A binder for CheD, a probable chemoreceptor glutamine deamidase from bacteria, has to satisfy several kinds of chemistry at once. The site mixes greasy patches with exposed backbone groups, and lysines and arginines lie among them. Covering such a surface means burying carbon without leaving a charge or a hydrogen-bonding group stranded away from water.

The target sequence was: MAQIIVGVADLKISNSREDLLVTYALGSCLAVVVFDSRACVGGMLHFMLAESSMDPRKAELRPAMFADTGIPLLFKSCYRLGADKRRMTVKIIGGAAILDRENRFRIGHRNIAAARKIFWKNKVFIDGEDTGGNFDRTVRLDMSTGTTSVSNAGGYNKIL

The starting design was a 63-residue minibinder: DDDDDDDDLGSEEFQEAVEEERREQLRAQRREAERNGLKFDPDNELDPVVREVIRKYGVSEEI

The two are predicted to dock like this:
Amino acid sequence: MAQIIVGVADLKISNSREDLLVTYALGSCLAVVVFDSRACVGGMLHFMLAESSMDPRKAELRPAMFADTGIPLLFKSCYRLGADKRRMTVKIIGGAAILDRENRFRIGHRNIAAARKIFWKNKVFIDGEDTGGNFDRTVRLDMSTGTTSVSNAGGYNKIL
Amino acid sequence: DDDDDDDDLGSEEFQEAVEEERREQLRAQRREAERNGLKFDPDNELDPVVREVIRKYGVSEEI
Repeated sequence: MAQIIVGVADLKISNSREDLLVTYALGSCLAVVVFDSRACVGGMLHFMLAESSMDPRKAELRPAMFADTGIPLLFKSCYRLGADKRRMTVKIIGGAAILDRENRFRIGHRNIAAARKIFWKNKVFIDGEDTGGNFDRTVRLDMSTGTTSVSNAGGYNKIL
Repeated sequence: DDDDDDDDLGSEEFQEAVEEERREQLRAQRREAERNGLKFDPDNELDPVVREVIRKYGVSEEI
């Protein structure tokens, strides 16, 4: 099993059943996990911010940083490997309020809302969510089964 | 100052909060990757297929 780390503002795709995609310790960032079992194609996006208009130059250099540029990029990259939008399952994880304790900036909430809006506008059903709260999350996609699991060092453990 | 706070969610304070989140996220990812015996490279390039999608289709708005 090859482990592939999805970093901050990063996007990885796979068409190998031997791969495990992982993004560690999500705070206010959001992971978007997709999988097409028929095509054996999966992907994971780790985005930080809702809207590319917040920093257009950064969006050009690192489109995976934003929901509105990163989510389309994730899907289109999976299409290049043979995935079909109508077969793809979609899960979103993260968007916690850890550093923003007084909820002043609502970075996590904004990320959750942005993802939901994009998928709604594109008629994509979200098959699972594990969002919000005040704890970090590590997300894994097992390409051999299509299983998305969520955990943290504090004992949190969930199959999504 | 006080009379500007209501309008400043897109301000320097917001940008500083974003950068603090980024820094903490990178620190946490490095720590967890190392605990799992993996090398962590925060600057790794996008996959070749992803770069091809950007080159051919641009940064797109539709799924």

The binder's long second helix ran past the target's loops, from around F105 to V8 and Y24. Its third helix lay against target L73 and R80, and its tail reached target F75 and F119. All structures and shifts in binding described here came from computation, with nothing measured at the bench.

The first mutant combined E13->K, E32->K and E52->Q, and was predicted to bind more weakly than the starting design. Binder E13, in the second helix, had formed a salt bridge with target R104, which lysine could not keep. K32 still rested on target Y24, while Q52 replaced a salt bridge to target R80 with a hydrogen bond. Losing those charge pairs was a plausible cause, and the starting design remained the parent sequence.

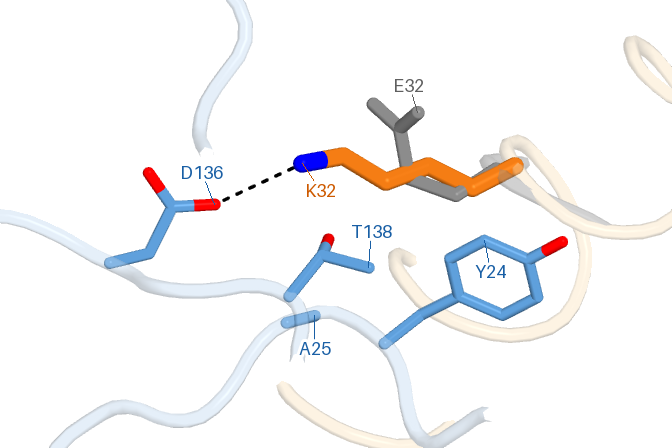
E32->K beside target Y24 and A25, with the old side chain in gray, the new one in orange and target residues in blue. In every panel, a dashed line is a polar contact in that particular model; the text goes by what most predictions agree on, which may be fewer bonds.

With E21->L and E61->Q, predicted affinity stayed about the same. Position 21, in the second helix, traded a hydrogen bond to target S28 for packing against target C29, M48 and I107. In the tail, Q61 gained a hydrogen bond to target D68. Gains and losses may have cancelled, and neither change was kept.

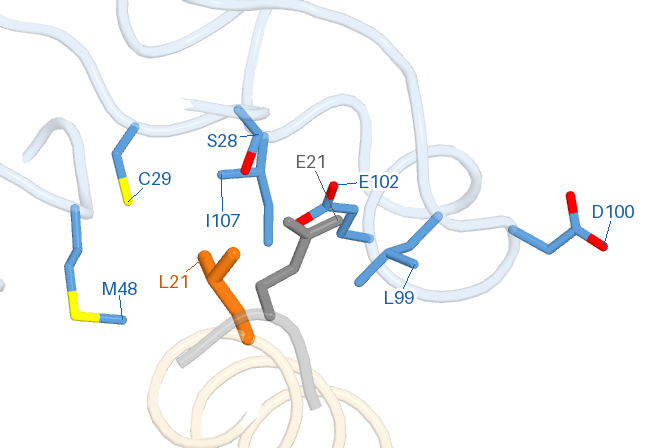
E21->L among target S28, C29, M48 and I107.

A mutant carrying L38->F, V53->L and S60->D was predicted to bind worse. In the binder's connecting loop, F38 lost leucine's contact with target Y24, and in the third helix, L53 lost valine's contact with target L73. D60 turned a hydrogen bond with target K76 into a salt bridge, but that apparently could not offset a poorer fit of the larger side chains.

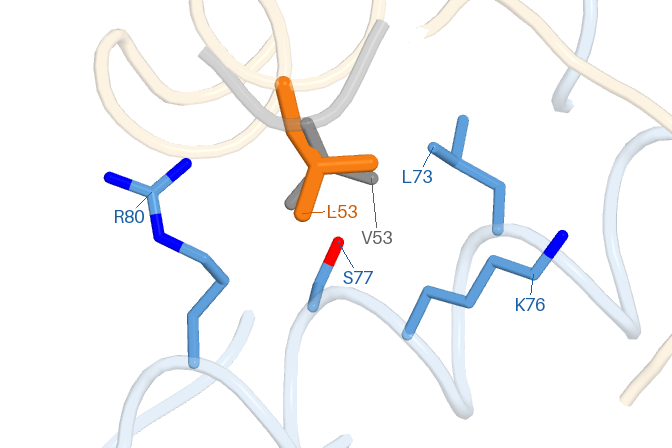
V53->L against target L73, K76, S77 and R80.

Next came L26->I and V49->E, and predicted affinity increased. The local contacts did not explain why: I26 only grazed target V8, where leucine had packed, and E49 kept target I13 while losing valine's contacts with target R80 and L81. Elsewhere, binder E16 and E20 formed salt bridges with target R101, which may have contributed. This mutant became the parent sequence.

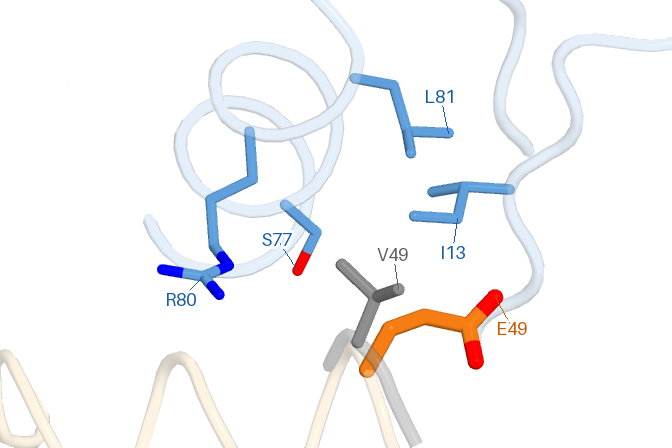
V49->E near target I13, S77, R80 and L81.

The predicted effect of L9->E with V50->T was negative. E9, in the first helix, gained a salt bridge with target R110 but also approached the like charge of target E51. T50, in the third helix, hydrogen-bonded to target S77 and lost valine's packing on target L11. The bridges to target R101 disappeared too, leaving several possible causes.

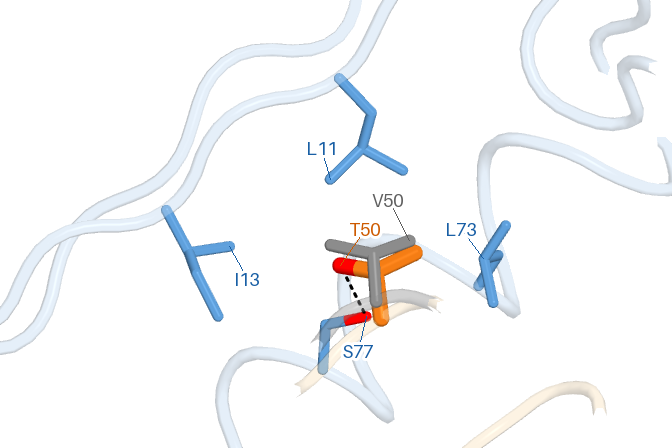
V50->T beside target L11, L73 and S77.

Together, E21->D and I54->L were predicted to weaken binding. The shorter D21 kept a hydrogen bond to target S28 but no longer reached that residue's backbone or target M48. L54, in the third helix, held on to target P63 and let go of target L73. Even these conservative changes seemed to sacrifice useful reach or shape.

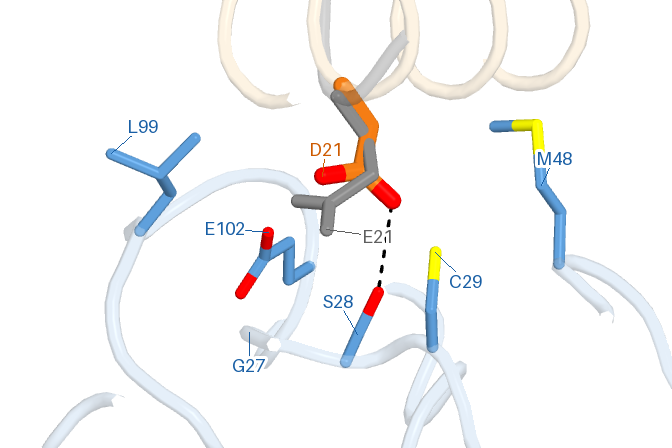
E21->D near target S28, M48 and E102.

K39->V and D47->P, both in the connecting loop, made no appreciable difference to predicted binding. Position 39 hardly met target I5 in either form. Proline gave up aspartate's salt bridge with target K12 but nestled against target L11 and K12, perhaps an even exchange. The parent sequence was retained.

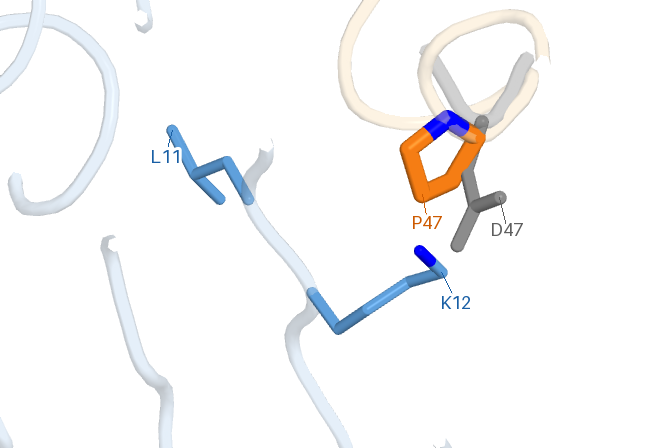
D47->P next to target L11 and K12.

A mutant with S60->G, E62->D and I63->F in the tail was predicted to bind about as well as the parent sequence, and was not adopted. Positions 60 and 62 lost their hydrogen bonds to target K76. Phenylalanine covered the same hydrophobic patch as isoleucine, formed by target I71, P72, F75 and F119, and also reached target I118. That patch appeared to have room for a ring.

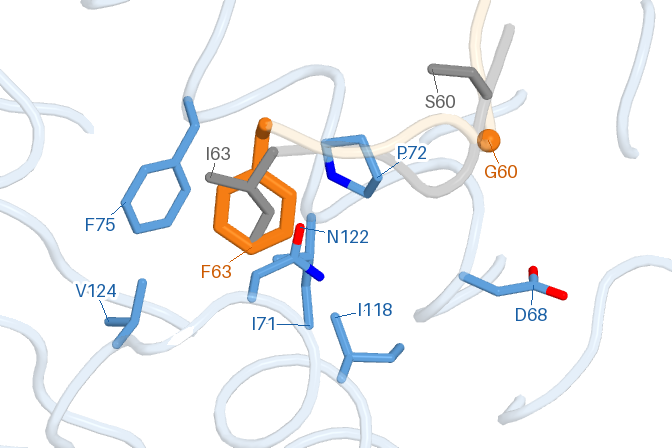
I63->F and S60->G with target D68, I71, P72, F75 and I118.

For E20->A, N44->S and E62->F, the predicted effect was neutral, so the parent sequence stood. Alanine removed a salt bridge to target R101, and serine dropped asparagine's side-chain hydrogen bonds to target D10 and R62. The binder's backbone still bonded to target R62 from position 44 and to target K76 from position 62, illustrating how main-chain contacts can outlast a side-chain swap.

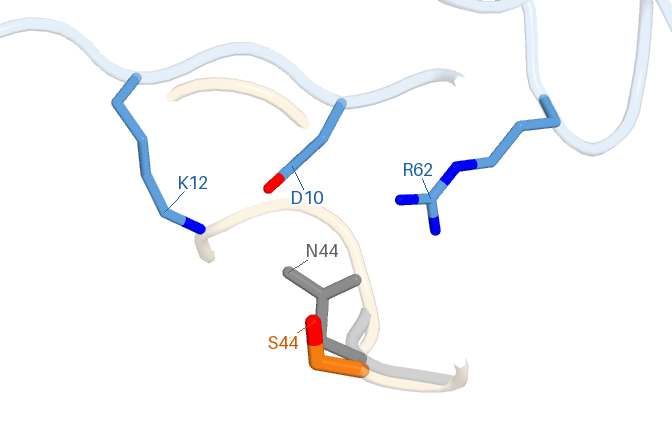
N44->S near target D10, K12 and R62.

The mutant with A17->H, Q25->T and V50->A was predicted to bind more tightly. In the second helix, histidine reached target L99 and D100 while keeping target F105, and T25 packed against target V8 where glutamine had bonded to the backbone of target A25. A50 preserved contact with target L11 and L73, and its backbone gained a hydrogen bond to target S77. A closer fit may have outweighed the loss of the bridges to target R101, although no single change could be credited. All three entered the parent sequence.

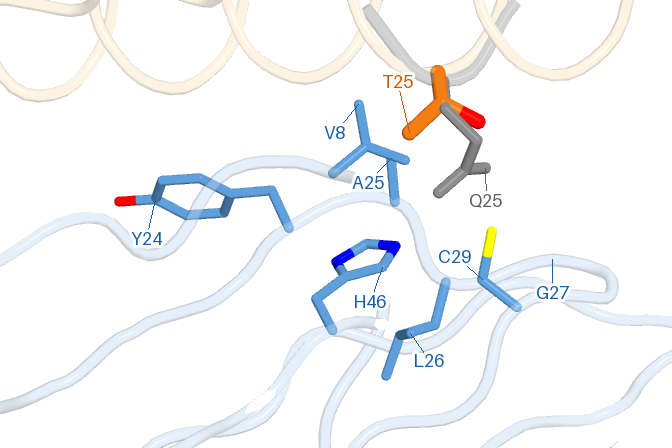
Q25->T among target V8, Y24, A25 and C29.

Introducing Q29->W, E49->L and E61->M sharply decreased predicted affinity. Binder Q29, in the second helix, had hydrogen-bonded to the backbone of target V8 and Y24. Tryptophan spread over more surface but lost the bond to target V8. L49 gave up the salt bridge that glutamate had by now formed with target R80, and M61 leaned on target D68. Extra bulk was probably a poor substitute for matched polar groups.

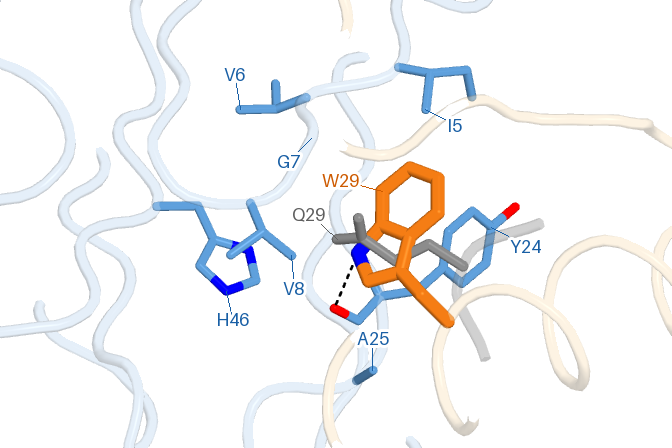
Q29->W against target V6, G7, V8 and Y24.

E13->R, K39->R and A50->E gave a mutant predicted to bind far worse. R13 put a positive charge beside target R104 in place of a salt bridge, while R39 stayed at the fringe of target I5. E50 lost alanine's packing on target L11 and L73 and its bond to target S77. Charge repulsion and a carboxylate in a tight, greasy spot were both likely penalties.

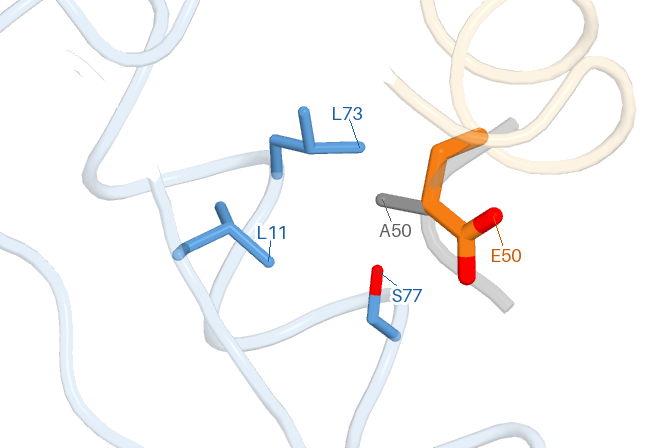
A50->E beside target L11, L73 and S77.

Predicted binding held steady with E49->Y and E52->D, and the pair was not carried forward. Tyrosine lay against target I13, R80 and L81 without glutamate's salt bridge, but D52 now paired with target R80 instead. The third helix seemed able to supply that negative charge from either position.

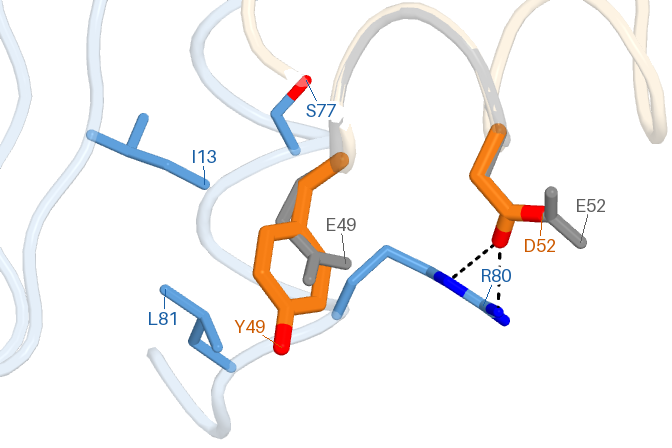
E49->Y and E52->D near target I13, R80 and L81.

The combination of L38->Y, K39->R and E62->Q was predicted to bind more weakly. The changed residues offered little explanation, since Y38 still touched target Q3 and I5, R39 remained peripheral, and Q62 kept its backbone bond to target K76. Binder N44 lost hydrogen bonds to target D10 and R62, but a similar loss had been tolerated earlier.

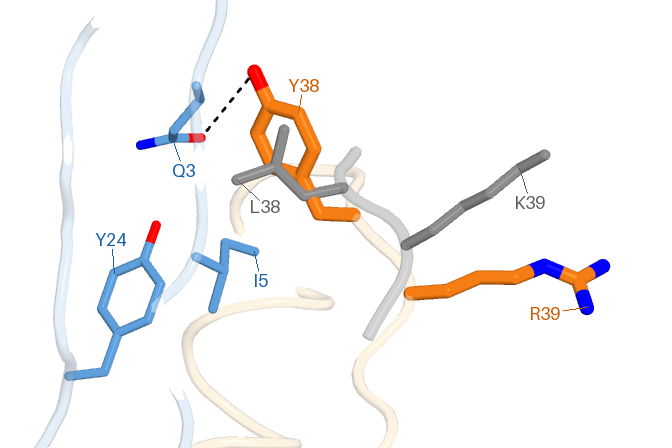
L38->Y and K39->R beside target Q3, I5 and Y24.

Pairing L46->I with I63->N had a negative predicted effect. In the connecting loop, L46 had rested on target R62, and at the end of the tail, I63 had covered the patch around target F75 and F119. Neither replacement made a lasting contact with CheD. Polar asparagine presumably had little to gain from that oily surface.

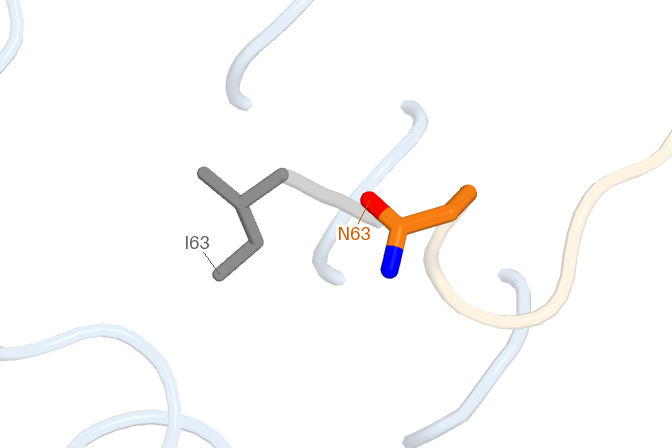
I63->N, with the old binder laid onto the new pose and no target residue near enough to draw.

Q29->M, L46->F and I63->K were predicted to weaken binding greatly. Methionine packed on target G7, V8 and Y24 but lacked the amide that had bonded to their backbone. K63 left the hydrophobic patch altogether. F46 broadened its contact to target R62, P63 and A64, apparently too little to compensate.

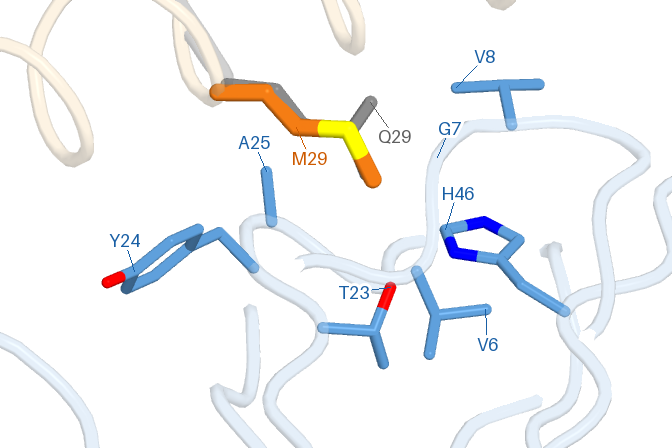
Q29->M near target G7, V8 and Y24.

With D5->T, F14->M and D47->W, predicted affinity decreased. T5, in the first helix, lost a salt bridge to target R110. M14 kept phenylalanine's partners, target F105 and I107, and added target M54. W47 touched target I13 and L81 but no longer bonded to the backbone of target I13. The missing polar contacts may have mattered more than the added packing.

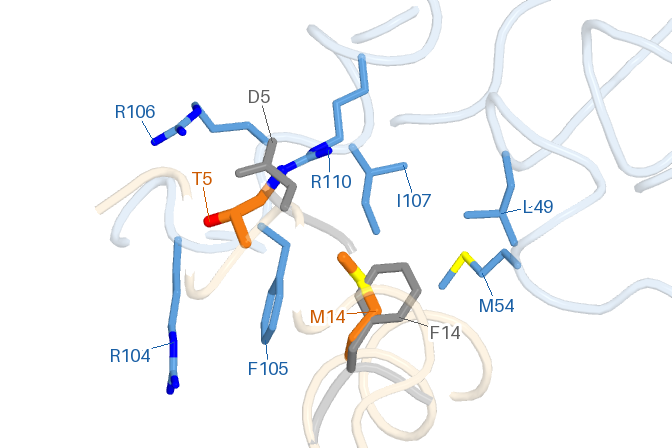
F14->M and D5->T with target M54, F105, I107 and R110.

The best design overall carried A17->H, Q25->T, L26->I, V49->E and V50->A. It was predicted to bind better than the start, and its interface was modelled with confidence.

Its sequence was: DDDDDDDDLGSEEFQEHVEEERRETIRAQRREAERNGLKFDPDNELDPEAREVIRKYGVSEEI

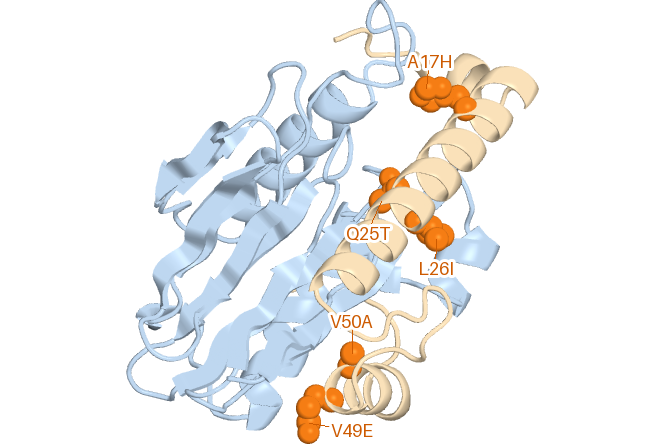
The final complex, with the target in pale blue, the binder in pale orange and side chains that differ from the start as orange spheres.

Because every mutant bundled changes, what CheD wants at any one position remained an inference. Along the binder's second helix, the predictions favored an acid at 13 facing target R104, F14 and H17 against target F105, and the branched T25 and I26 on target V8. They also favored glutamine at 29, whose amide matched the exposed backbone of target V8 and Y24. Both mutants that replaced it were predicted to bind far worse.

Further along, the predictions favored leucine over an aromatic ring at binder position 38, a small nonpolar residue at 50, V53 and I54 against target L73, and an acid at 49 or 52 near target R80. The tail did best with a hydrophobic anchor at 63, either isoleucine or phenylalanine. The choices to avoid were a positive charge at 13, a hydrophobic replacement at 29, and polar or charged side chains at 50 and 63.